# Editing a nanobody against a Fusobacterium necrophorum GNAT family acetyltransferase

Target acetyltransferase: MRLETKRLYLRNWTEEDAEALYHCAKNPKVGPMAGWPAHQNVKESLKIIQDLLLTPYTFALILKEKNEIIGNVSLNIEEENPSSAELGCWMDVPFWGQELGVEALQEIIRLGFEELKLKELWASHFEENQQSRRLQEKCGLRFRYKKENVDCPLIHAVKTKYFNYITREEWLKNERGIAK

Starting nanobody (VHH): QVQLQESGGGLVQAGGSLRLSCAASERLDSIKAMGWFRQGPGKEREFAAAIYIETGNTYYADSVKGRFTISRDNDKNTVYLQMNSLKPDDTAVYYCAASTKYRRRGVSSEELYDYWGQGTQVTVSS

Predicted starting complex, target first:
């Protein structure tokens, strides 16, 4: 599957992307704030692609200007509630602060509500992850609840997580308001 | 409960072709993904190819890329593996697998798949 925004191509990951993934994911400022450790080598990145990223709505973000992979955006439909999905987004540090995360997340939200007809989308962030909080707010997600003492074994930490959401009805109302 | 029945295996000379079929007992639109795995003599089972039914996206192991093609026929509830330019190293039991659920696992991971066929033997003679 391939999607397009003003500055980005979104396409599914392939095993050939392992070096590009490593380049982005080796930066310790990226993964740990999302609950996963920085990648140590290309072999680890290949295994992550194989085990976790070859899913239907998980996309490499390609910056059109440089034709480079700069991050990831995902929509993961919940097994126990298939009308709901979890959003994910991460981006390499040099591309922060340019609204590229908002651009990517808005497109995956459109996919979820418009094409997949989902009823609800949600995302979470660690309490200290203010960049993810602001990104989610800019995309129209609003706070629902927090969980304290969440075990995050991949980073050997216990965290407070915030959970934000948006409904299809809210999204459609905003889109129709814009079009009027 | 999904039942899977593979067919189309056999003996073929190197450089030849075979087409494997996997018939599902359920409509394909109720299935999220289907894949082919293979186990050669004395080897661990490994991923060969997969398709996400809803999107039509296909995935291939590097060892078969460009030679194998996975496809589907929704009317027959069947997924195919076209195997061209076969090599002796392609000799294996080929298993069809299916998932009816969304999971946080990629298509090359056996943990994605809930249902497995009995397997069909492919033998490539040198």
């Amino acid at each position: 599957m391939r999607l397009e925004t003003k500055r980005l191509y979104l396409r599914n990951w392939t095993e050939e992307d392992a070096e590009a993934l490593y380049h982005c994911a080796k930066n310790p400022k990226v993964g740990p704030m999302a609950g996963w450790p920085a990648h140590q080598n290309v072999k680890e990145s290949l295994k992550i692609i194989q085990d976790l990223l070859l899913t239907p709505y998980t996309f490499a973000l390609i910056l059109k200007e440089k034709n480079e992979i700069i991050g990831n955006v995902s929509l993961n439909i919940e097994e126990e509630n298939p009308s709901s999905a979890e959003l994910g987004c991460w981006m390499d540090v040099p591309f922060w602060g340019q609204e590229l995360g908002v651009e990517a997340l808005q497109e995956i939200i459109r996919l979820g509500f418009e094409e997949l007809k989902l009823k609800e989308l949600w995302a979470s962030h660690f309490e200290e992850n203010q960049q993810s909080r602001r990104l989610q707010e800019k995309c129209g997600l609003r706070f629902r609840y927090k969980k304290e003492n969440v075990d995050c074994p991949l980073i050997h930490a216990v965290k407070t997580k915030y959970f934000n959401y948006i409904t299809r009805e809210e999204w459609l109302k905003n889109e129709r308001g814009i079009a009027k | 409960q999904v039942q899977l029945q593979e067919s189309g295996g056999g003996l073929v000379q190197a450089g030849g072709s075979l087409r494997l079929s996997c018939a599902a007992s359920e409509r394909l639109d109720s299935i999220k993904a289907m894949g082919w795995f293979r186990q050669g003599p004395g080897k661990e089972r490994e991923f060969a190819a997969a398709i996400y039914i809803e999107t039509g996206n296909t995935y291939y192991a590097d060892s078969v890329k460009g030679r194998f093609t996975i496809s589907r026929d929704n009317d027959k509830n069947t997924v195919y593996l076209q195997m061209n330019s076969l090599k002796p190293d392609d000799t294996a039991v080929y298993y069809c697998a299916a998932s009816t659920k969304y999971r946080r696992r990629g298509v090359s991971s056996e943990e994605l798949y809930d249902y497995w066929g009995q397997g069909t033997q492919v033998t490539v003679s040198s």

The site centred on a target loop carrying Leu54, Thr55, Pro56 and Tyr57, together with Gln50 and Asp51 in the preceding helix. The target's Met1, Asn12, Glu15 and Glu16 faced the binder's CDR2 and framework, while its Asn76, Ile77, Glu78, Glu79 and Glu86 formed an acidic patch facing CDR3. Residues were numbered sequentially along each chain, without an antibody numbering scheme.

Nothing was measured in a lab: all structures were predicted, and each effect was judged from the model's score for the interface.

## 1. E54Q+T55R

In the starting CDR2, Glu54 hydrogen-bonded to target Tyr57, and the binder's Thr55 rested against the same residue. The edited design was far inferior by the score. It could not be placed reliably on the target, so no new contacts could be read. A long, charged arginine may have fitted poorly beside the aromatic ring, although the edits were not separated. The starting nanobody remained the working design.

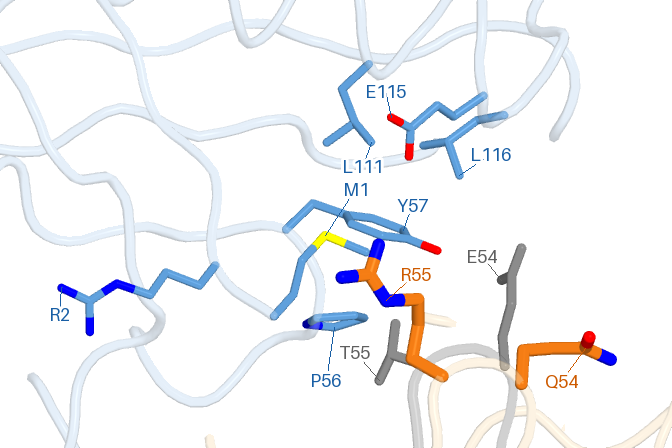
E54Q+T55R is laid onto the earlier pose near target Pro56, Tyr57 and Leu116, with old side chains in gray, new ones in orange and target residues in blue. Each close-up shows one of several predicted models, with close polar atoms joined by dashes; some don't hold up in repeat predictions, and the text doesn't count them.

## 2. Y102R+R103N

In CDR3, Tyr102 lay against target Ile77, and Arg103 formed a salt bridge with target Glu79. Replacing them was expected to reduce affinity, and the edits were dropped. The model gave no dependable binding arrangement. Loss of aromatic packing, of the charge pair or of both could have been responsible.

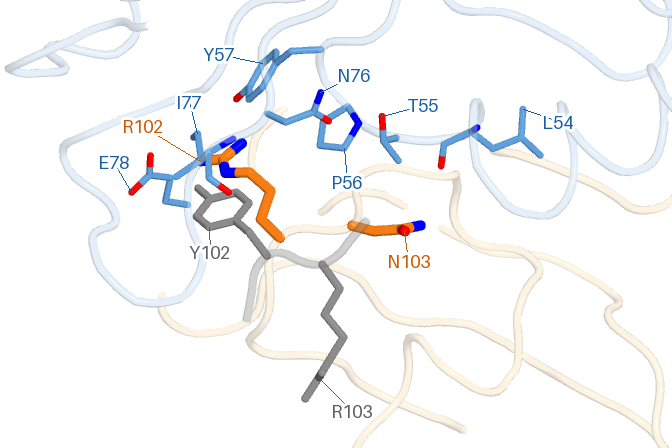
Y102R+R103N is overlaid on the earlier pose, with target residues including Asn76, Ile77 and Glu78.

## 3. R105V+S109K

Binder Arg105 only grazed target Asp51, Leu52, Leu54 and Thr55, and binder Ser109 scarcely reached target Gln50. By the score, this design was far superior, and it became the working design.

The new Lys109 lay against target Asp51 and formed a salt bridge with it, despite the like charge of target Lys47 nearby. Binder Val105 made only marginal contact with target Asp51 and Thr55. The added charge pair offered a plausible explanation, but removing a flexible arginine that made little contact may also have helped.

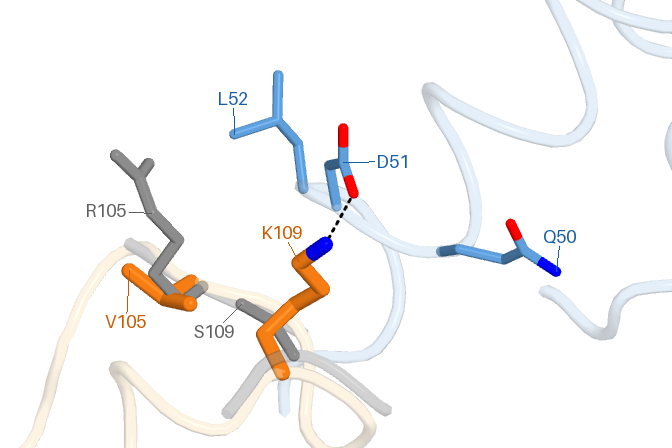
R105V+S109K is shown beside target Gln50, Asp51 and Leu52.

## 4. Y52R+E54Q

Binder Tyr52 hydrogen-bonded to the backbone of target Leu54 and covered target Leu54, Thr55 and Pro56. Its CDR2 neighbour Glu54 bonded to target Tyr57. A large reduction in affinity was predicted for this pair, which was not kept. No trustworthy pose emerged. Arginine was probably a poor substitute for a ring lying across a largely nonpolar loop, though E54Q may have contributed.

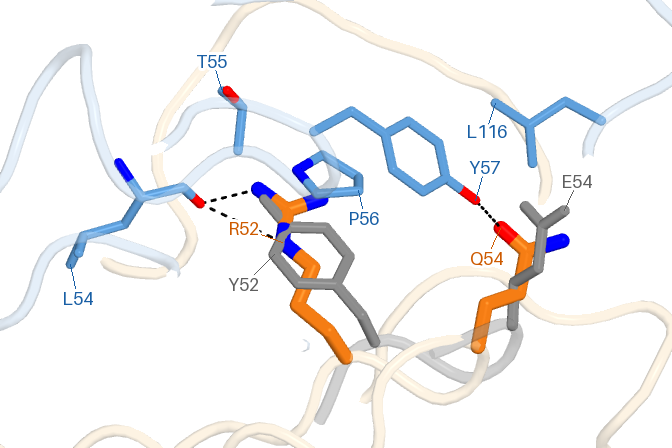
Y52R+E54Q appears with target Leu54, Thr55, Pro56 and Tyr57.

## 5. R103T+V107F

Binder Arg103 leaned on target Glu79 and paired with its charge, while binder Val107 shared a backbone hydrogen bond with target Leu54. The result scored as far inferior to the working design and was set aside. Its placement on the target was uncertain. A bulky phenylalanine may have kept the backbones apart, and threonine could not have sustained the salt bridge.

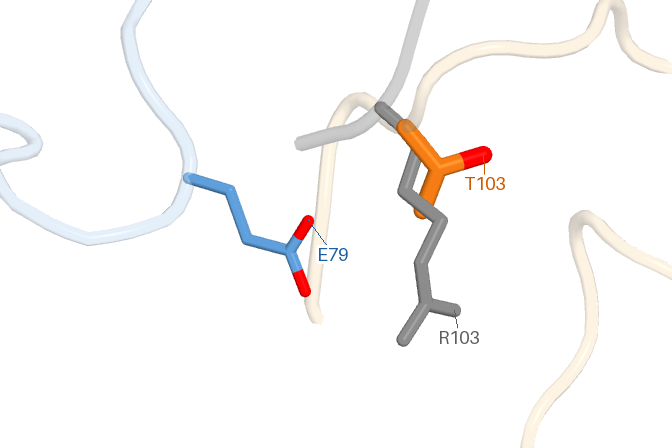
R103T is superimposed on the earlier pose beside target Glu79.

## 6. N57S+K109E

Asn57 in CDR2 hydrogen-bonded to target Asn12 and the backbone of target Met1. Lys109 in CDR3 paired with target Asp51, close to target Lys47. These edits were expected to reduce affinity greatly, so the working design stood.

The nanobody adopted a different pose, in which its Ser57 bonded to target Lys47, Gln50 and Asp51 and its Glu109 found no stable partner. Repulsion from target Asp51, together with serine's shorter reach, may have disfavoured the original arrangement.

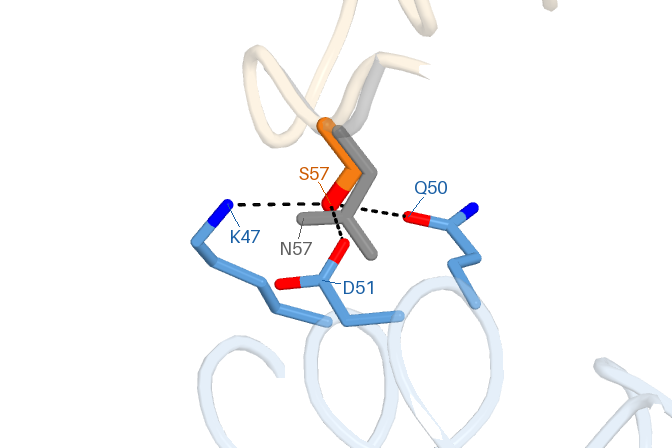
N57S is shown with target Lys47, Gln50 and Asp51, with the old binder laid onto the new pose.

## 7. N57A

This edit changed only binder Asn57, the hydrogen-bonding partner of target Met1 and Asn12. The design was inferior by the score and was discarded. Alanine merely brushed those residues. Because the edit stood alone, it suggested that the amide's hydrogen bonds helped to hold this edge of the interface.

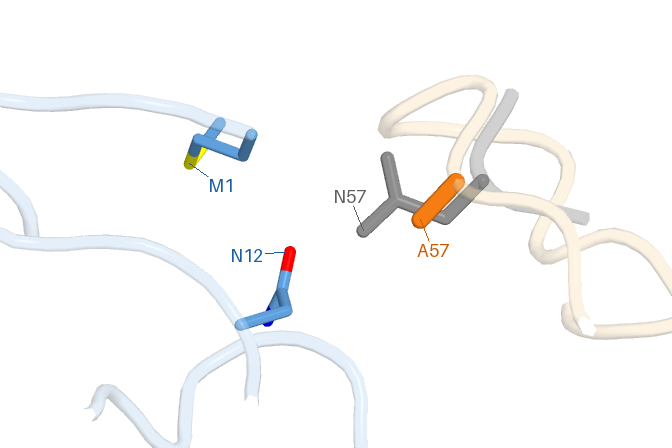
N57A is drawn next to target Met1 and Asn12.

## 8. Y52R+V107I

Binder Tyr52 spanned target Leu54, Thr55 and Pro56, and both it and binder Val107 hydrogen-bonded to the backbone of that leucine. Predicted affinity fell sharply, and the pair was not adopted. The model settled on no reliable complex. As in design 4, loss of the tyrosine seemed the likelier cause, since valine to isoleucine was a much milder change, but Y52R was not tested alone.

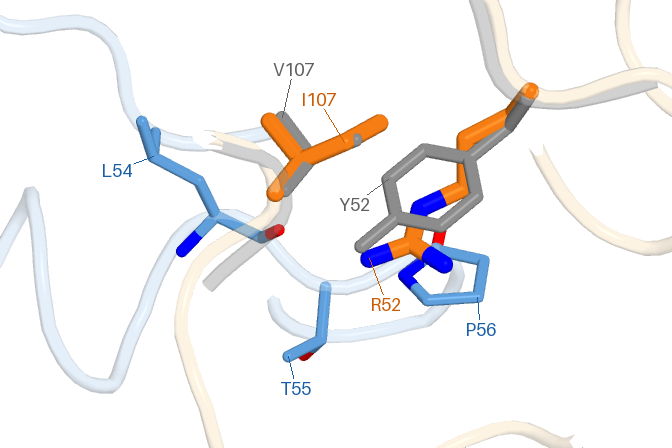
Y52R+V107I is placed on the earlier pose against target Leu54, Thr55 and Pro56.

## 9. S108L

The hydroxyl of Ser108 in CDR3 hydrogen-bonded to the backbone of target Gln50. Leucine here was expected to enhance affinity, and the edit joined the working design. The new side chain nestled against target Gln50 and Leu54. Covering that nonpolar target leucine apparently outweighed the lost hydrogen bond, which water could probably have replaced.

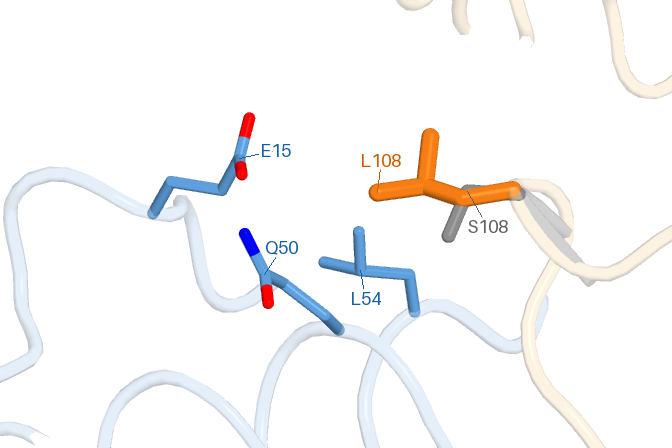
S108L is shown among target Glu15, Gln50 and Leu54.

## 10. N57P

Proline replaced binder Asn57, whose amide bonded to target Asn12 and the backbone of target Met1. The score rated this design far inferior, and it went no further.

Binder Pro57 hardly reached either residue, and the hydrogen bond from binder Glu54 to target Tyr57 also disappeared. Proline lacks a backbone NH and restricts backbone angles, so it may have distorted CDR2 as well as removing the amide. That would fit a heavier penalty than alanine incurred.

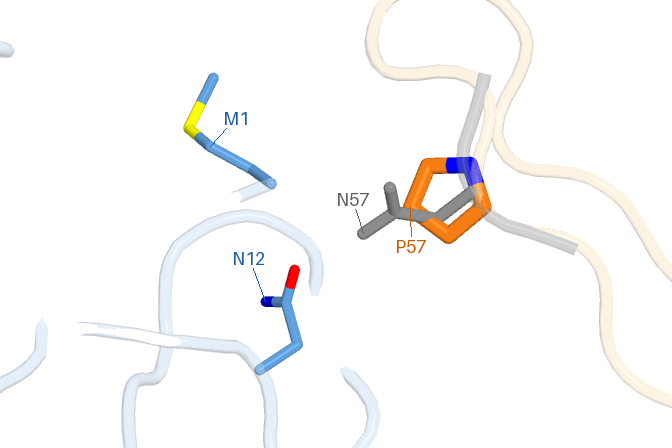
N57P appears alongside target Met1 and Asn12.

## 11. T55I+V107I

Binder Thr55 touched target Tyr57, and binder Val107 was linked backbone to backbone with target Leu54. Together the edits were superior by the score, and both were carried into the working design.

Binder Ile55 now contacted target Pro56 as well as Tyr57, while binder Ile107 preserved the backbone bond. Broader nonpolar contact with the proline and tyrosine rings was a reasonable explanation, although neither edit could be credited alone.

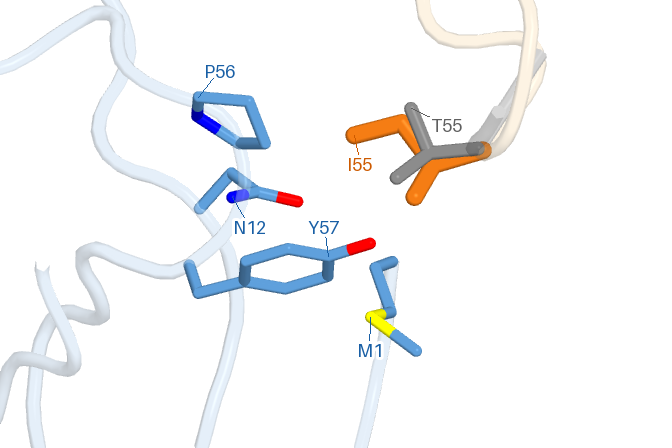
T55I is displayed with target Met1, Asn12, Pro56 and Tyr57.

## 12. R104P

In the working design, Arg104 of CDR3 lay along target Asn76 and Glu86 and formed salt bridges with target Glu78 and Glu86. A reduction in affinity was expected from the edit, so arginine stayed.

Binder Pro104 made only a glancing contact with target Leu52, and the salt bridge from framework Lys65 to target Glu15 was lost too. The acidic patch probably favoured a long, positive side chain, and proline may also have altered the loop's shape.

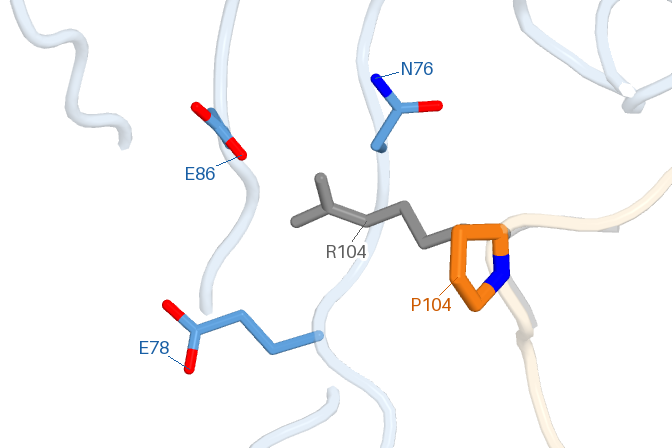
R104P is shown near target Asn76, Glu78 and Glu86.

## 13. I55F+V105R

Binder Ile55 sat against target Pro56 and Tyr57, whereas binder Val105 only skimmed target Asp51 and Thr55. This design came out far inferior by the score and was rejected.

Binder Phe55 kept the isoleucine's contacts and also reached target Met1. The restored Arg105 still engaged the target only faintly, and binder Lys101 lost its salt bridge to target Glu79. Contacts at the edited positions did not explain so large a drop. Either larger side chain might have shifted how the loops sat.

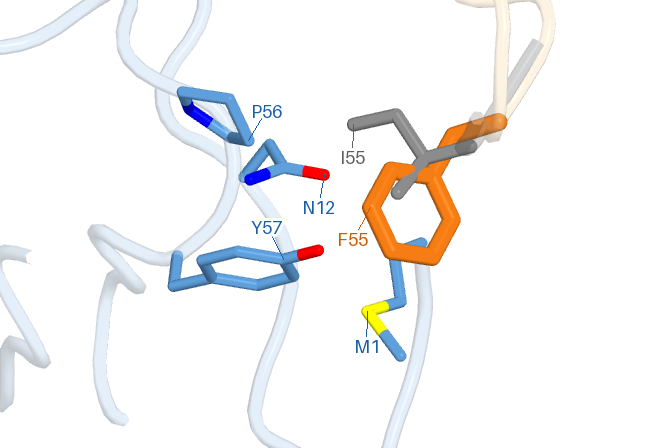
I55F is drawn with target Met1, Asn12, Pro56 and Tyr57.

## 14. V105I+G106Y

In CDR3, Val105 lightly touched target Asp51 and Thr55, and Gly106 made a backbone-to-backbone hydrogen bond with target Asp51. The pair was expected to reduce affinity substantially, leaving the working design unchanged. No credible pose was found. Glycine may have allowed a close approach or a backbone conformation that tyrosine could not, though an effect of V105I was not excluded.

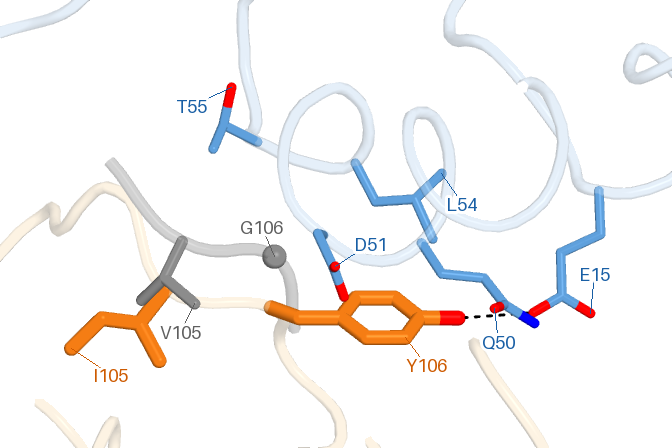
V105I+G106Y appears near target Gln50, Asp51, Leu54 and Thr55.

## 15. E54K+I107V

Binder Glu54 hydrogen-bonded to target Tyr57, and the backbone of binder Ile107 bonded to that of target Leu54. The score was essentially unchanged, and the working design was retained.

Binder Lys54 made only slight contact with target Tyr57 and Leu116, while Val107 kept the binder's backbone bond. Unless the edits offset each other, the glutamate's hydrogen bond was dispensable, and valine and isoleucine served similarly at position 107.

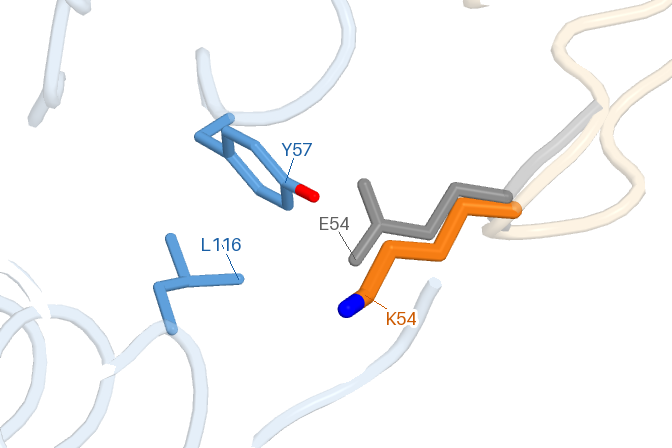
E54K is shown beside target Tyr57 and Leu116.

## 16. E54Q+Y59I

Within CDR2, Glu54 bonded to target Tyr57, and Tyr59 rested on target Leu54. Expected affinity was greatly reduced, and neither edit was kept.

Binder Gln54 and Ile59 both preserved those contacts, but binder Arg104 lost its salt bridge to target Glu78. The local contacts did not account for the result. Isoleucine may have supported the pose less well than the aromatic ring. However, every design containing E54Q had fared poorly, so glutamine could not be cleared.

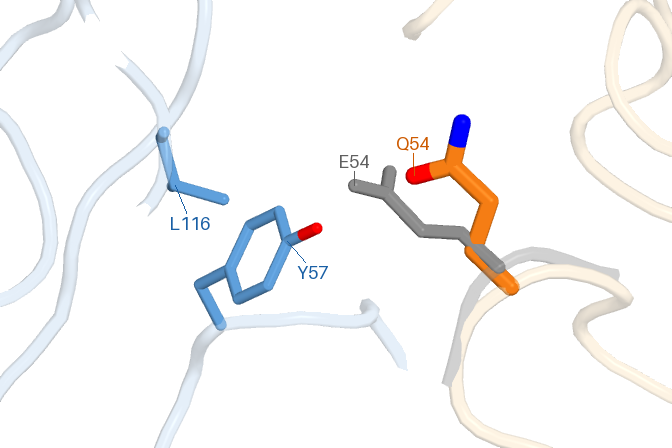
E54Q is pictured with target Tyr57 and Leu116.

## The final design

The best design overall was design 11, which carried T55I+R105V+V107I+S108L+S109K relative to the start. It was far superior to the starting nanobody by the score, and its interface was predicted with confidence.

Final sequence: QVQLQESGGGLVQAGGSLRLSCAASERLDSIKAMGWFRQGPGKEREFAAAIYIEIGNTYYADSVKGRFTISRDNDKNTVYLQMNSLKPDDTAVYYCAASTKYRRVGILKEELYDYWGQGTQVTVSS

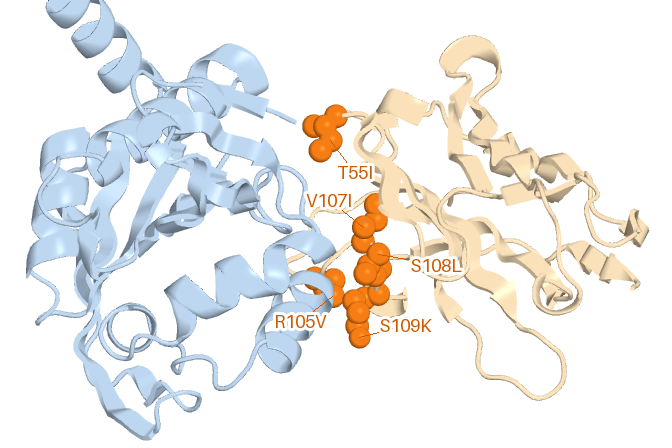
The whole final complex is shown with the target in pale blue, the binder in pale orange and the side chains that differ from the start as orange spheres.

## What the target favoured in a binder

The predictions favoured nonpolar cover over the target loop from Leu54 to Tyr57. The binder supplied it with aromatic Tyr52 and Tyr59 and aliphatic Ile55 and Leu108, of which only Leu108 was supported by an isolated edit. Backbone hydrogen bonds to target Asp51 and Leu54 came from binder Gly106 and from valine or isoleucine at 107. At the edge, binder Asn57 provided an amide for target Met1 and Asn12 that neither alanine nor proline replaced.

Around this core, the favoured design met target acids with positive side chains. Binder Arg104 paired with target Glu78 and Glu86, and binder Lys109, introduced together with the compact Val105, paired with target Asp51. Binder Lys101 reached target Glu79 and binder Lys65 reached target Glu15 and Glu16, although neither lysine was edited. Binder position 54 seemed less demanding, since lysine was tolerated there in one pair.

The predictions argued directly against proline at binder positions 57 and 104. With the weaker evidence of paired edits, they also discouraged arginine at 52 or 55, large aromatics at 55, 106 or 107, an acid at 109, glutamine at 54, and giving up Tyr59, Tyr102 or Arg103. Overall, they favoured medium-sized hydrophobic side chains and complementary charges added around an undisturbed backbone pairing.